# Mutating a minibinder against a DUF488 family protein

A lone histidine sits among the aliphatic and charged side chains of a mostly helical patch on the target, a DUF488 family protein from Actinomycetes. An 88-residue minibinder faces this patch, chiefly through its second helix. Every complex described here is a computed model, and every binding outcome is a prediction rather than a measurement.

Target sequence: MAHRKTVHVRRVYEAPAQTDGTRVLVDRIWPRGMTKEQAHLDEWCKQVAPSTELRKWYSHDPDRFAEFSRRYRSELKDPEHVDALAHLHDLAQDRPLTLLTATKHPEISEAEVLAELLRG

Starting binder: SLPENPEDMIKEMMRLYKRFMASDDFQEKISIFKKFKKLLKKFLKKIKKHGASKVAGVGSGAGKKFMKELFETGYITKKEYKEYLDSN

Co-folded model of the target and the binder:
């Protein structure tokens, strides 16, 4: 069997699932209305999040997702982001990794870009 | 496998860094970066155990310049760089 990493993207507001494995929040800003107890996180990895400038420019505009993805991938090459990305890669080696985000549309979020990179 | 002596360790770290900077493949960059950090950890532990090392490569001009570049670009921490400096 080919060895494949399982990386899920889910909203932090969804109930935890047994298939989630390691649960990591990747937003820079803590989710509104969520306590740490409610989130059931294993980690909060804000070091991997896009720059504040990029996040504000993007503003989750679907028409900008392609350009956002390109700029975010460029940011992920810098030392701080590479270190955080390598950490996430380790977490995904032996069990499922679920990247959590507060955004309404996780399919056009930074978490989806990260998942694509981690899956290979 | 990873080198065992500090001279060969720093040479291998330089090789890994060059490959890392040249790669446009994130899976490859992550793999190289993991090898690099593992080797760095082993290197710092070994030079600390043996005290100030005067072995060529570790304390050489090229080695010192390399370690400074890693610190300035953020690929090693301030603590890691201080450990290197304290060992030389």
């Amino acid at each position: 069997m080919a060895h494949r990493k399982t990386v899920h993207v889910r909203r932090v507001y969804e109930a935890p699932a047994q298939t989630d494995g390691t649960r990591v929040l990747v937003d820079r800003i803590w989710p509104r209305g969520m306590t740490k107890e409610q989130a059931h996180l294993d980690e909060w990895c804000k070091q991997v999040a896009p720059s504040t400038e990029l996040r504000k420019w993007y503003s989750h505009d679907p028409d900008r997702f392609a350009e956002f993805s390109r700029r975010y991938r460029s940011e992920l090459k810098d030392p701080e982001h590479v270190d955080a990305l390598a950490h996430l890669h380790d977490l995904a080696q032996d069990r499922p990794l679920t990247l959590l985000t507060a955004t309404k549309h996780p399919e056009i979020s930074e978490a989806e870009v990260l998942a694509e990179l981690l899956r290979g | 496998s990873l080198p065992e002596n500090p001279e060969d360790m720093i040479k291998e770290m330089m090789r890994l860094y060059k490959r890392f900077m040249a790669s446009d493949d994130f899976q490859e960059k992550i793999s190289i970066f993991k090898k690099f950090k593992k080797l760095l950890k082993k290197f710092l532990k070994k030079i600390k155990k043996h005290g100030a090392s005067k072995v060529a490569g570790v304390g050489s001009g090229a080695g010192k310049k390399f370690m400074k570049e890693l610190f300035e670009t953020g690929y090693i921490t301030k603590k890691e760089y201080k450990e290197y400096l304290d060992s030389n």

Each trial mutates the incumbent, the best design so far. Target residues are labelled as such, and all others belong to the binder.

## Trial 1: F26E and Q27L

In helix 2, F26 rests against target R73, L76, K77, L85 and L117. Q27 touches target G120 and hydrogen-bonds to target H89 and the L117 and L118 backbone. What follows from F26E with Q27L?

Result: The pair is expected to reduce affinity sharply, and no reliable pose emerges. Placing a carboxylate among leucines and removing glutamine's hydrogen bonds could both be costly.

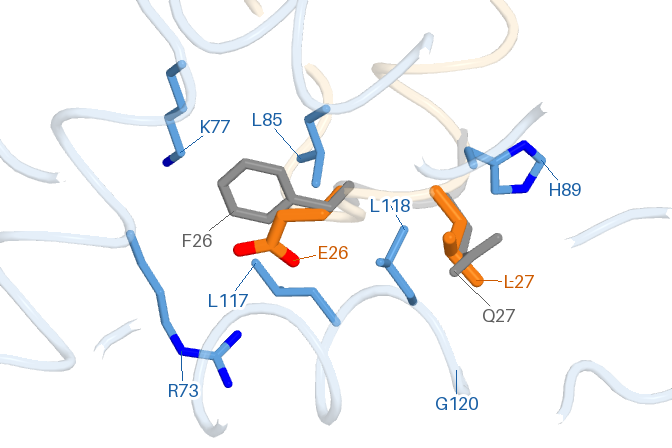
F26E and Q27L, with old side chains gray, new ones orange and target residues, including K77, L85, H89 and L117, blue. In every panel, a dashed line is a polar contact in that particular model; a bond that most other predictions lack is treated as absent in the text.

## Trial 2: F33R

F33, in helix 2, lies against target V82, D83 and A86. How does arginine compare?

Result: F33R is expected to enhance affinity and joins the incumbent. R33 keeps the contact with target V82 and forms a salt bridge with target D83, which probably suits that acid better than a phenyl ring does. Elsewhere, F20 and M21 reach target P79 and K29 reaches target K77, while Q27 and K34 lose some contacts.

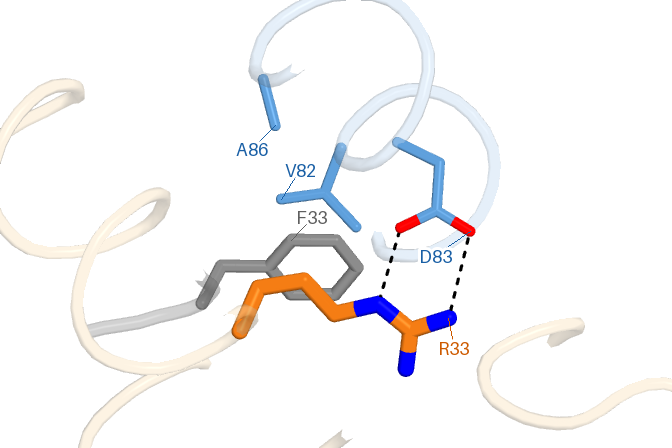
F33R beside target V82, D83 and A86.

## Trial 3: K29T and R33P

K29, also in helix 2, leans on target K77, while R33 engages target V82 and D83. What do threonine at 29 and proline at 33 do?

Result: Affinity is expected to fall steeply, and the binder cannot be placed with confidence. Proline cannot form the salt bridge and may distort the helix, though K29T could share the blame.

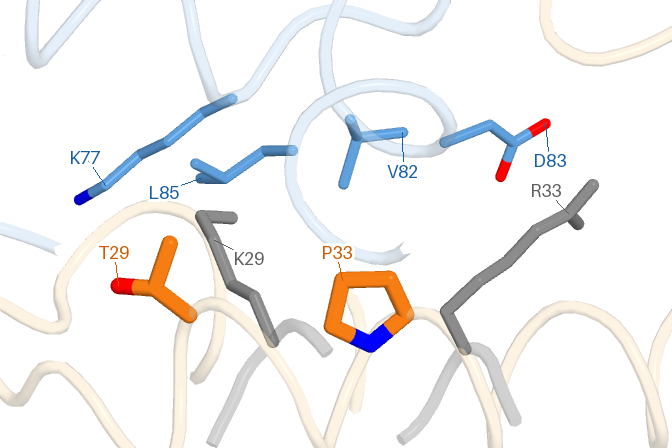
K29T and R33P with target K77, V82, D83 and L85.

## Trial 4: D24N

D24, in the loop before helix 2, forms a salt bridge with target K77. What happens when its acid becomes an amide?

Result: Predicted affinity is about unchanged, and the incumbent keeps D24. N24 only grazes target K77, and F20 and M21 lose touch with target P79. The salt bridge appears dispensable.

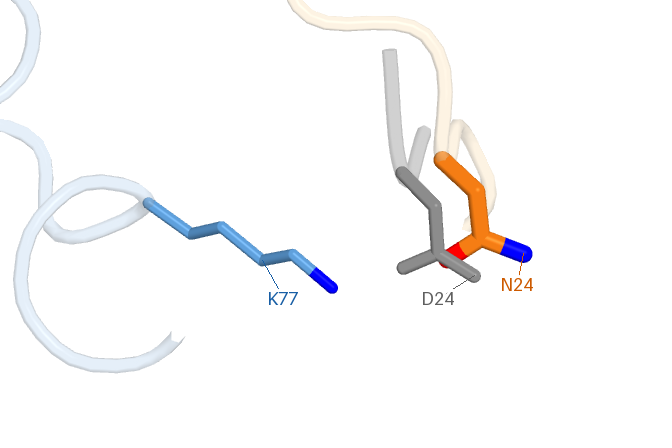
D24N next to target K77.

## Trial 5: R33L

R33 touches target V82 and pairs with target D83. How does leucine fare here?

Result: Little change in affinity is expected, so R33 stays. L33 packs against both residues, K29 gains target V82, and M21 loses target P79. Nonpolar packing may make up for the missing charge pair.

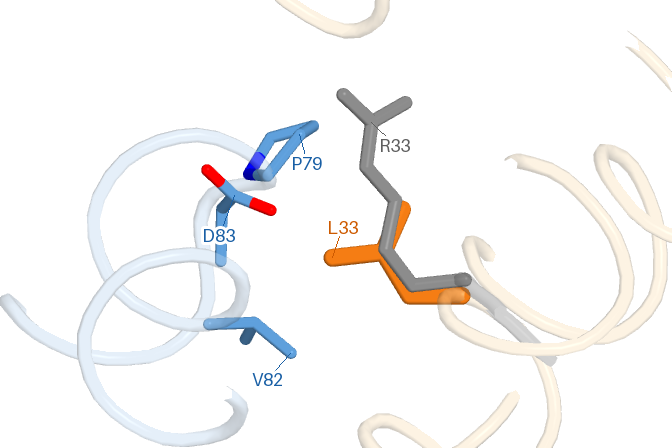
R33L near target P79, V82 and D83.

## Trial 6: R33S

What if the same arginine, spanning target V82 and D83, becomes serine?

Result: This mutation is expected to reduce affinity. S33 hydrogen-bonds to target D83 but no longer touches target V82. Taken with the phenylalanine and leucine variants, this suggests a preference for a sizeable side chain with aliphatic carbons to lay on that valine.

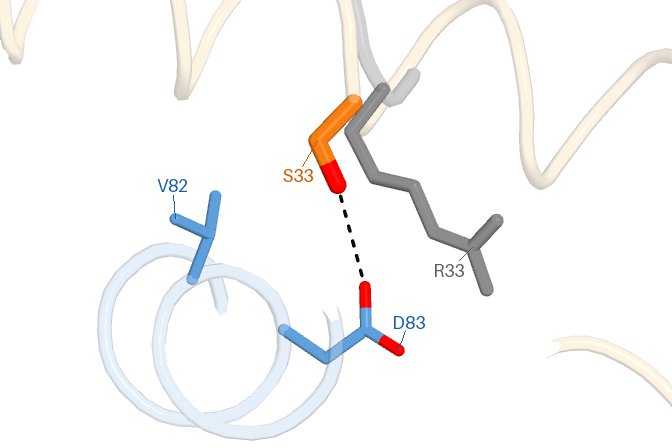
R33S with target V82 and D83.

## Trial 7: D24Y

D24 pairs with target K77. What does tyrosine do in this loop?

Result: Reduced affinity is expected. Y24 hardly meets target K77, while I30 loses target H89 and M21 loses target P79, despite some new packing by R33 and K34. Since asparagine gave up the salt bridge without evident cost, the ring's bulk is the likelier cause.

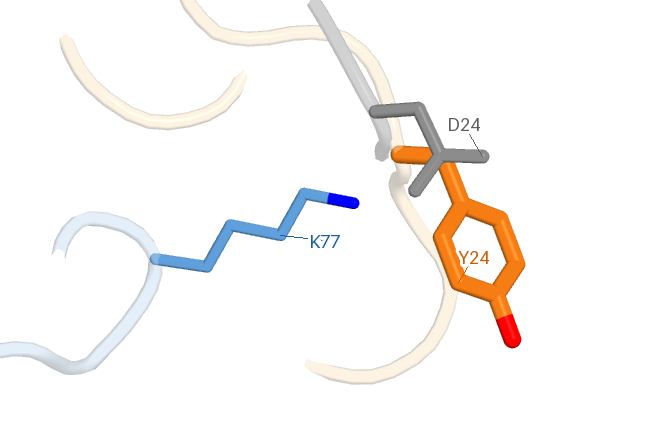
D24Y beside target K77.

## Trial 8: Q27K and Y75R

Q27 hydrogen-bonds to target H89, and the binder's loop residue Y75 rests on target P79. What comes of making both positions positively charged?

Result: Together the mutations are expected to reduce affinity greatly. The model offers no dependable pose, so contacts cannot explain the loss or assign it to either mutation.

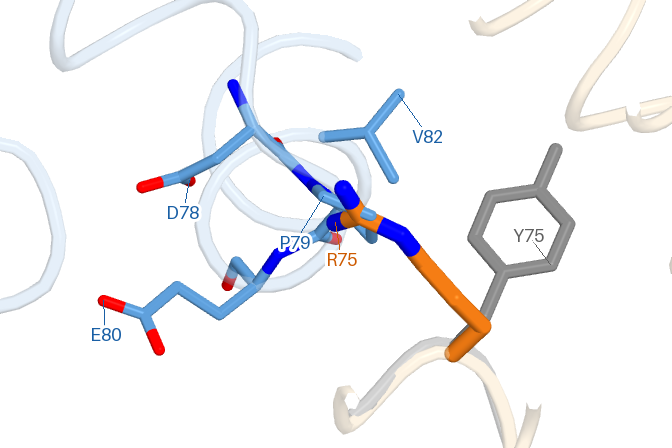
Y75R overlaid on the earlier design's pose, with target D78, P79, E80 and V82.

## Trial 9: D24W and I30R

D24 pairs with target K77, and I30 in helix 2 touches target A86 and H89. How do tryptophan at 24 and arginine at 30 fare?

Result: A large reduction in affinity is expected, with the binding geometry uncertain. Bulk in the loop and charge in place of nonpolar packing are both plausible causes.

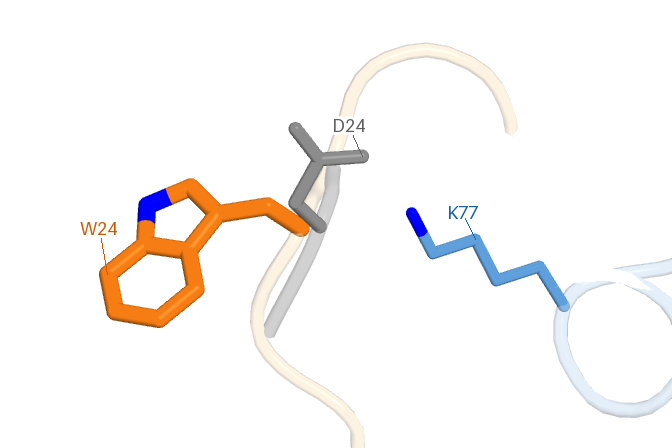
D24W overlaid on the earlier design's pose, near target K77.

## Trial 10: F20M and K37H

F20, in helix 1, covers target D78, P79 and V82, whereas K37 in helix 2 just brushes target D83. What is the effect of F20M with K37H?

Result: The combination is expected to reduce affinity severely and yields no trustworthy pose. Methionine may be a poor substitute for the flat ring, but its effect cannot be separated from that of K37H.

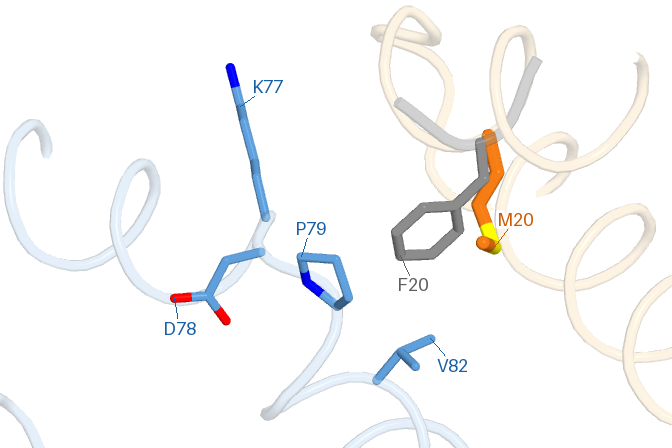
F20M overlaid on the earlier design's pose, with target K77, D78, P79 and V82.

## Trial 11: F20A

What happens if only F20 changes, trading its ring over target D78, P79 and V82 for a methyl group?

Result: F20A alone is expected to reduce affinity drastically, leaving the pose in doubt. The ring is probably an anchor, covering a surface that alanine is too short to reach.

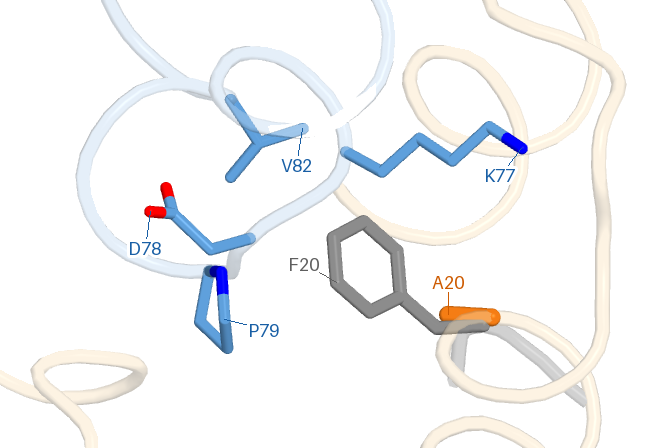
F20A overlaid on the earlier design's pose, with target K77, D78, P79 and V82.

## Trial 12: K29Y

K29 lies against target K77. How does tyrosine compare with lysine?

Result: Expected affinity drops a long way, and no convincing complex forms in the model. Although the mutation removes a like charge next to target K77, a rigid ring may not fit where a flexible chain does.

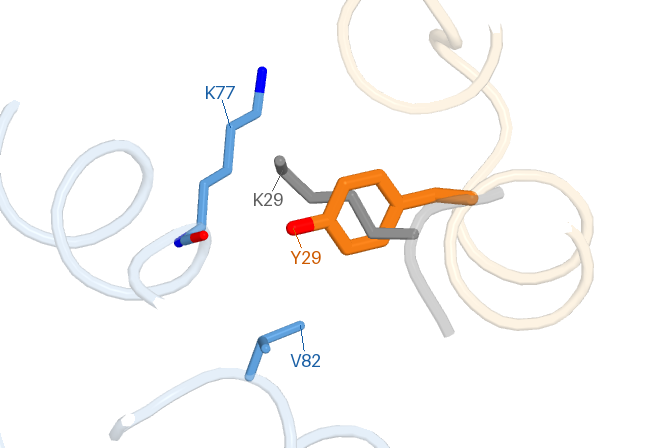
K29Y near target K77 and V82.

## Trial 13: Q27Y and K34R

Along helix 2, Q27 hydrogen-bonds to target H89 and K34 forms a salt bridge with target D90. What do tyrosine at 27 and arginine at 34 bring?

Result: The pair is expected to enhance affinity, and both enter the incumbent. Y27 packs against target H89 and hydrogen-bonds to the backbone of target L117 and L118. R34 retains the salt bridge and adds a hydrogen bond to the backbone of target A86. Either mutation, or both, could supply the gain.

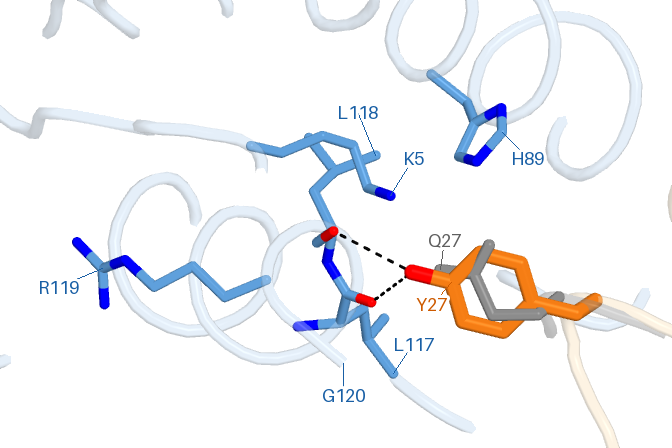
Q27Y among target residues including H89, L117 and L118.

## Trial 14: Y27M

Y27 now contacts target H89 and the backbone of target L117 and L118. What if it becomes methionine?

Result: Enhanced affinity is expected, and M27 is carried forward. It still lies against target H89 but makes neither backbone hydrogen bond. Those bonds may have been worth little after the cost of displacing water, and a flexible thioether may fit the histidine more comfortably.

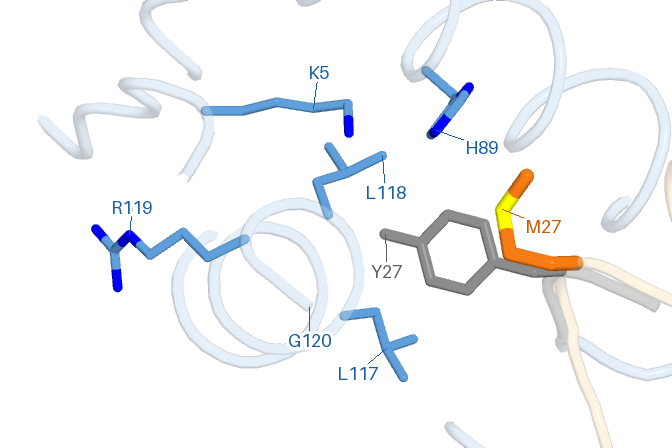
Y27M among target residues including H89, L117 and L118.

## Trial 15: F20V and K29D

F20 touches target P79 and V82, and K29 touches target K77 and V82. How do valine at 20 and aspartate at 29 perform?

Result: These mutations are expected to reduce affinity heavily, with no well-defined pose. Aspartate might attract target K77, but shortening both side chains probably sacrifices packing around target V82.

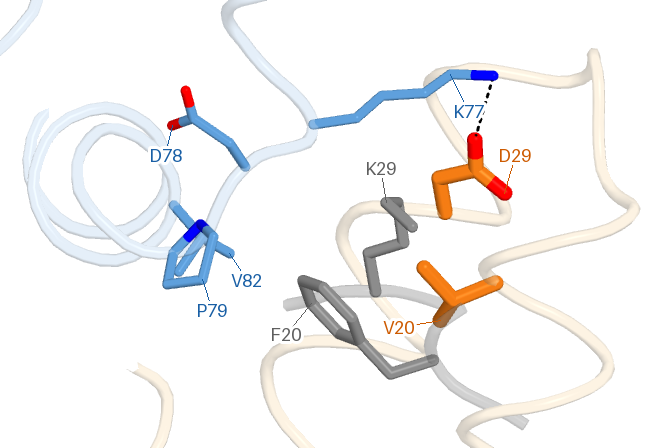
F20V and K29D with target K77, D78, P79 and V82.

## Trial 16: I30K

I30 sits against target A86. What does lysine do in its place?

Result: I30K is expected to reduce affinity greatly. Yet K30 keeps that contact, hydrogen-bonds to target H89 and forms a salt bridge with target D90. Meanwhile R33 loses target V82, and R34 loses its bond to the target A86 backbone. Partly burying a charge and unsettling these neighbours may cost more than the new bonds repay.

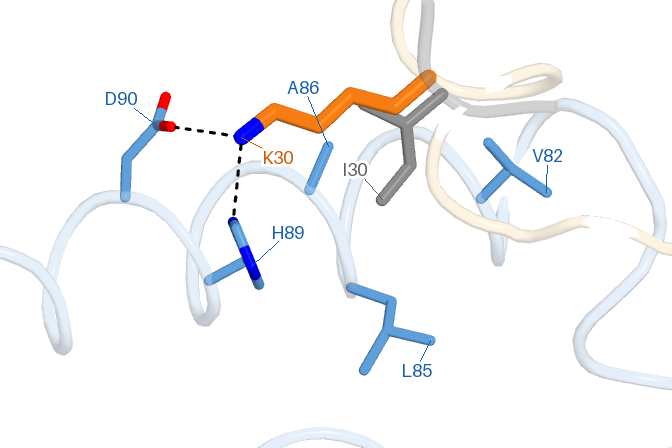
I30K with target V82, L85, A86, H89 and D90.

## Trial 17: Y75G

The binder's Y75 rests on target P79. What follows from removing this loop side chain?

Result: The mutation is expected to enhance affinity, so the incumbent takes G75. Glycine scarcely reaches target P79, but F20 gains target D78 and K29 hydrogen-bonds to the backbone of target K77, while R33 loses some packing against target D83. A smaller, more flexible loop residue may let the helices settle more favorably.

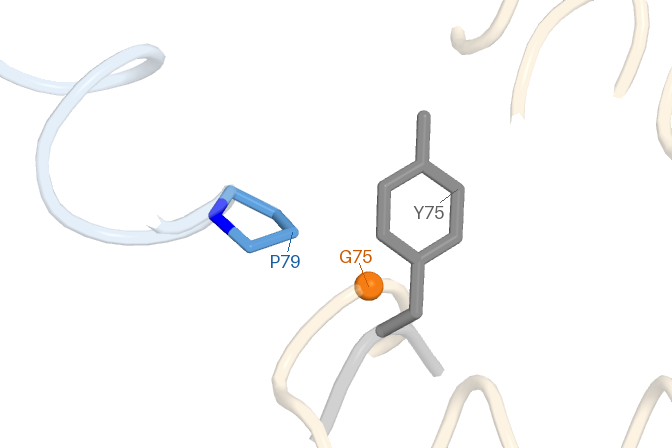
Y75G beside target P79.

## Trial 18: F20M and F26L

F20 covers target D78, P79 and V82, while F26 nestles among target L76, K77, L85 and L117. What happens with methionine at 20 and leucine at 26?

Result: Affinity is expected to be much reduced, and the incumbent stands. M20 retains only target P79, and L26 only target L85 and L117. Y17 and M21 now touch target P79, apparently too little to replace the broad coverage of the two rings.

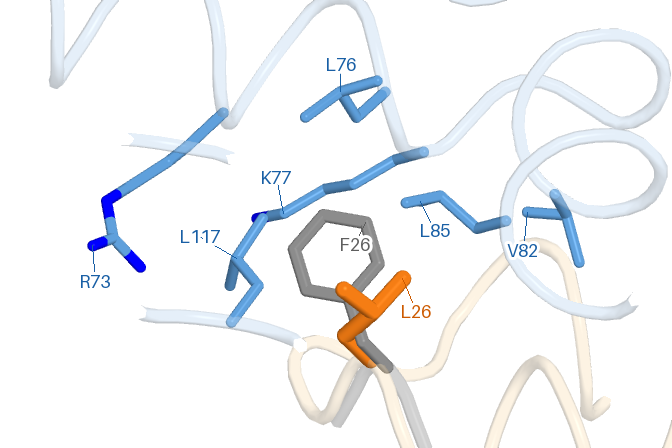
F26L with target R73, L76, K77, V82, L85 and L117.

## The design with Q27M, F33R, K34R and Y75G

The best design overall comes from trial 17. Together, its four mutations are expected to enhance affinity greatly over the starting binder, and its interface is modelled with confidence.

Final binder: SLPENPEDMIKEMMRLYKRFMASDDFMEKISIRRKFKKLLKKFLKKIKKHGASKVAGVGSGAGKKFMKELFETGGITKKEYKEYLDSN

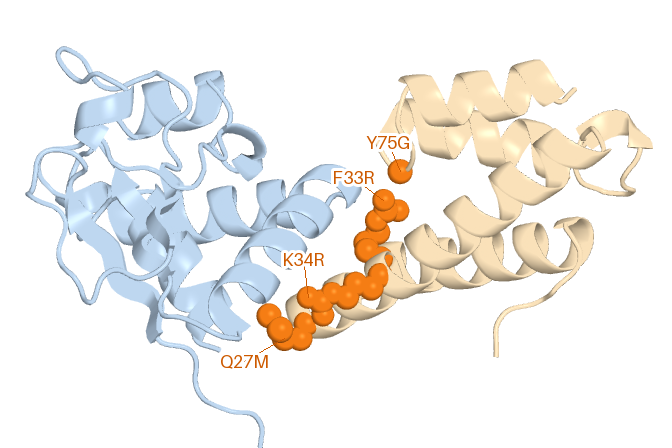
The whole final complex, with the target pale blue, the binder pale orange and side chains that differ from the start as orange spheres.

## What this target wants from a binder

The predictions favor a nonpolar core built on two aromatic rings, with F20 over target D78, P79 and V82, and F26 among target L76, K77, L85 and L117. The evidence is firmer for F20, since F26 is never mutated alone. I30 continues this core across target L85 and A86, and methionine at 27 is preferred to tyrosine against target H89.

Around the core, the models favor long, flexible side chains. K29 lies along target K77 and V82, R33 and K37 pair with target D83, and R34 pairs with target D90. Charge is not always required, as leucine serves about equally at 33 and asparagine at 24. At binder position 75, glycine is preferred to tyrosine.

The predictions argue against shrinking F20, putting lysine at 30, placing bulky rings at 24 or 29, and cutting position 33 down to serine. Charge at 26 and proline within helix 2 also look risky, although each appears only alongside another mutation.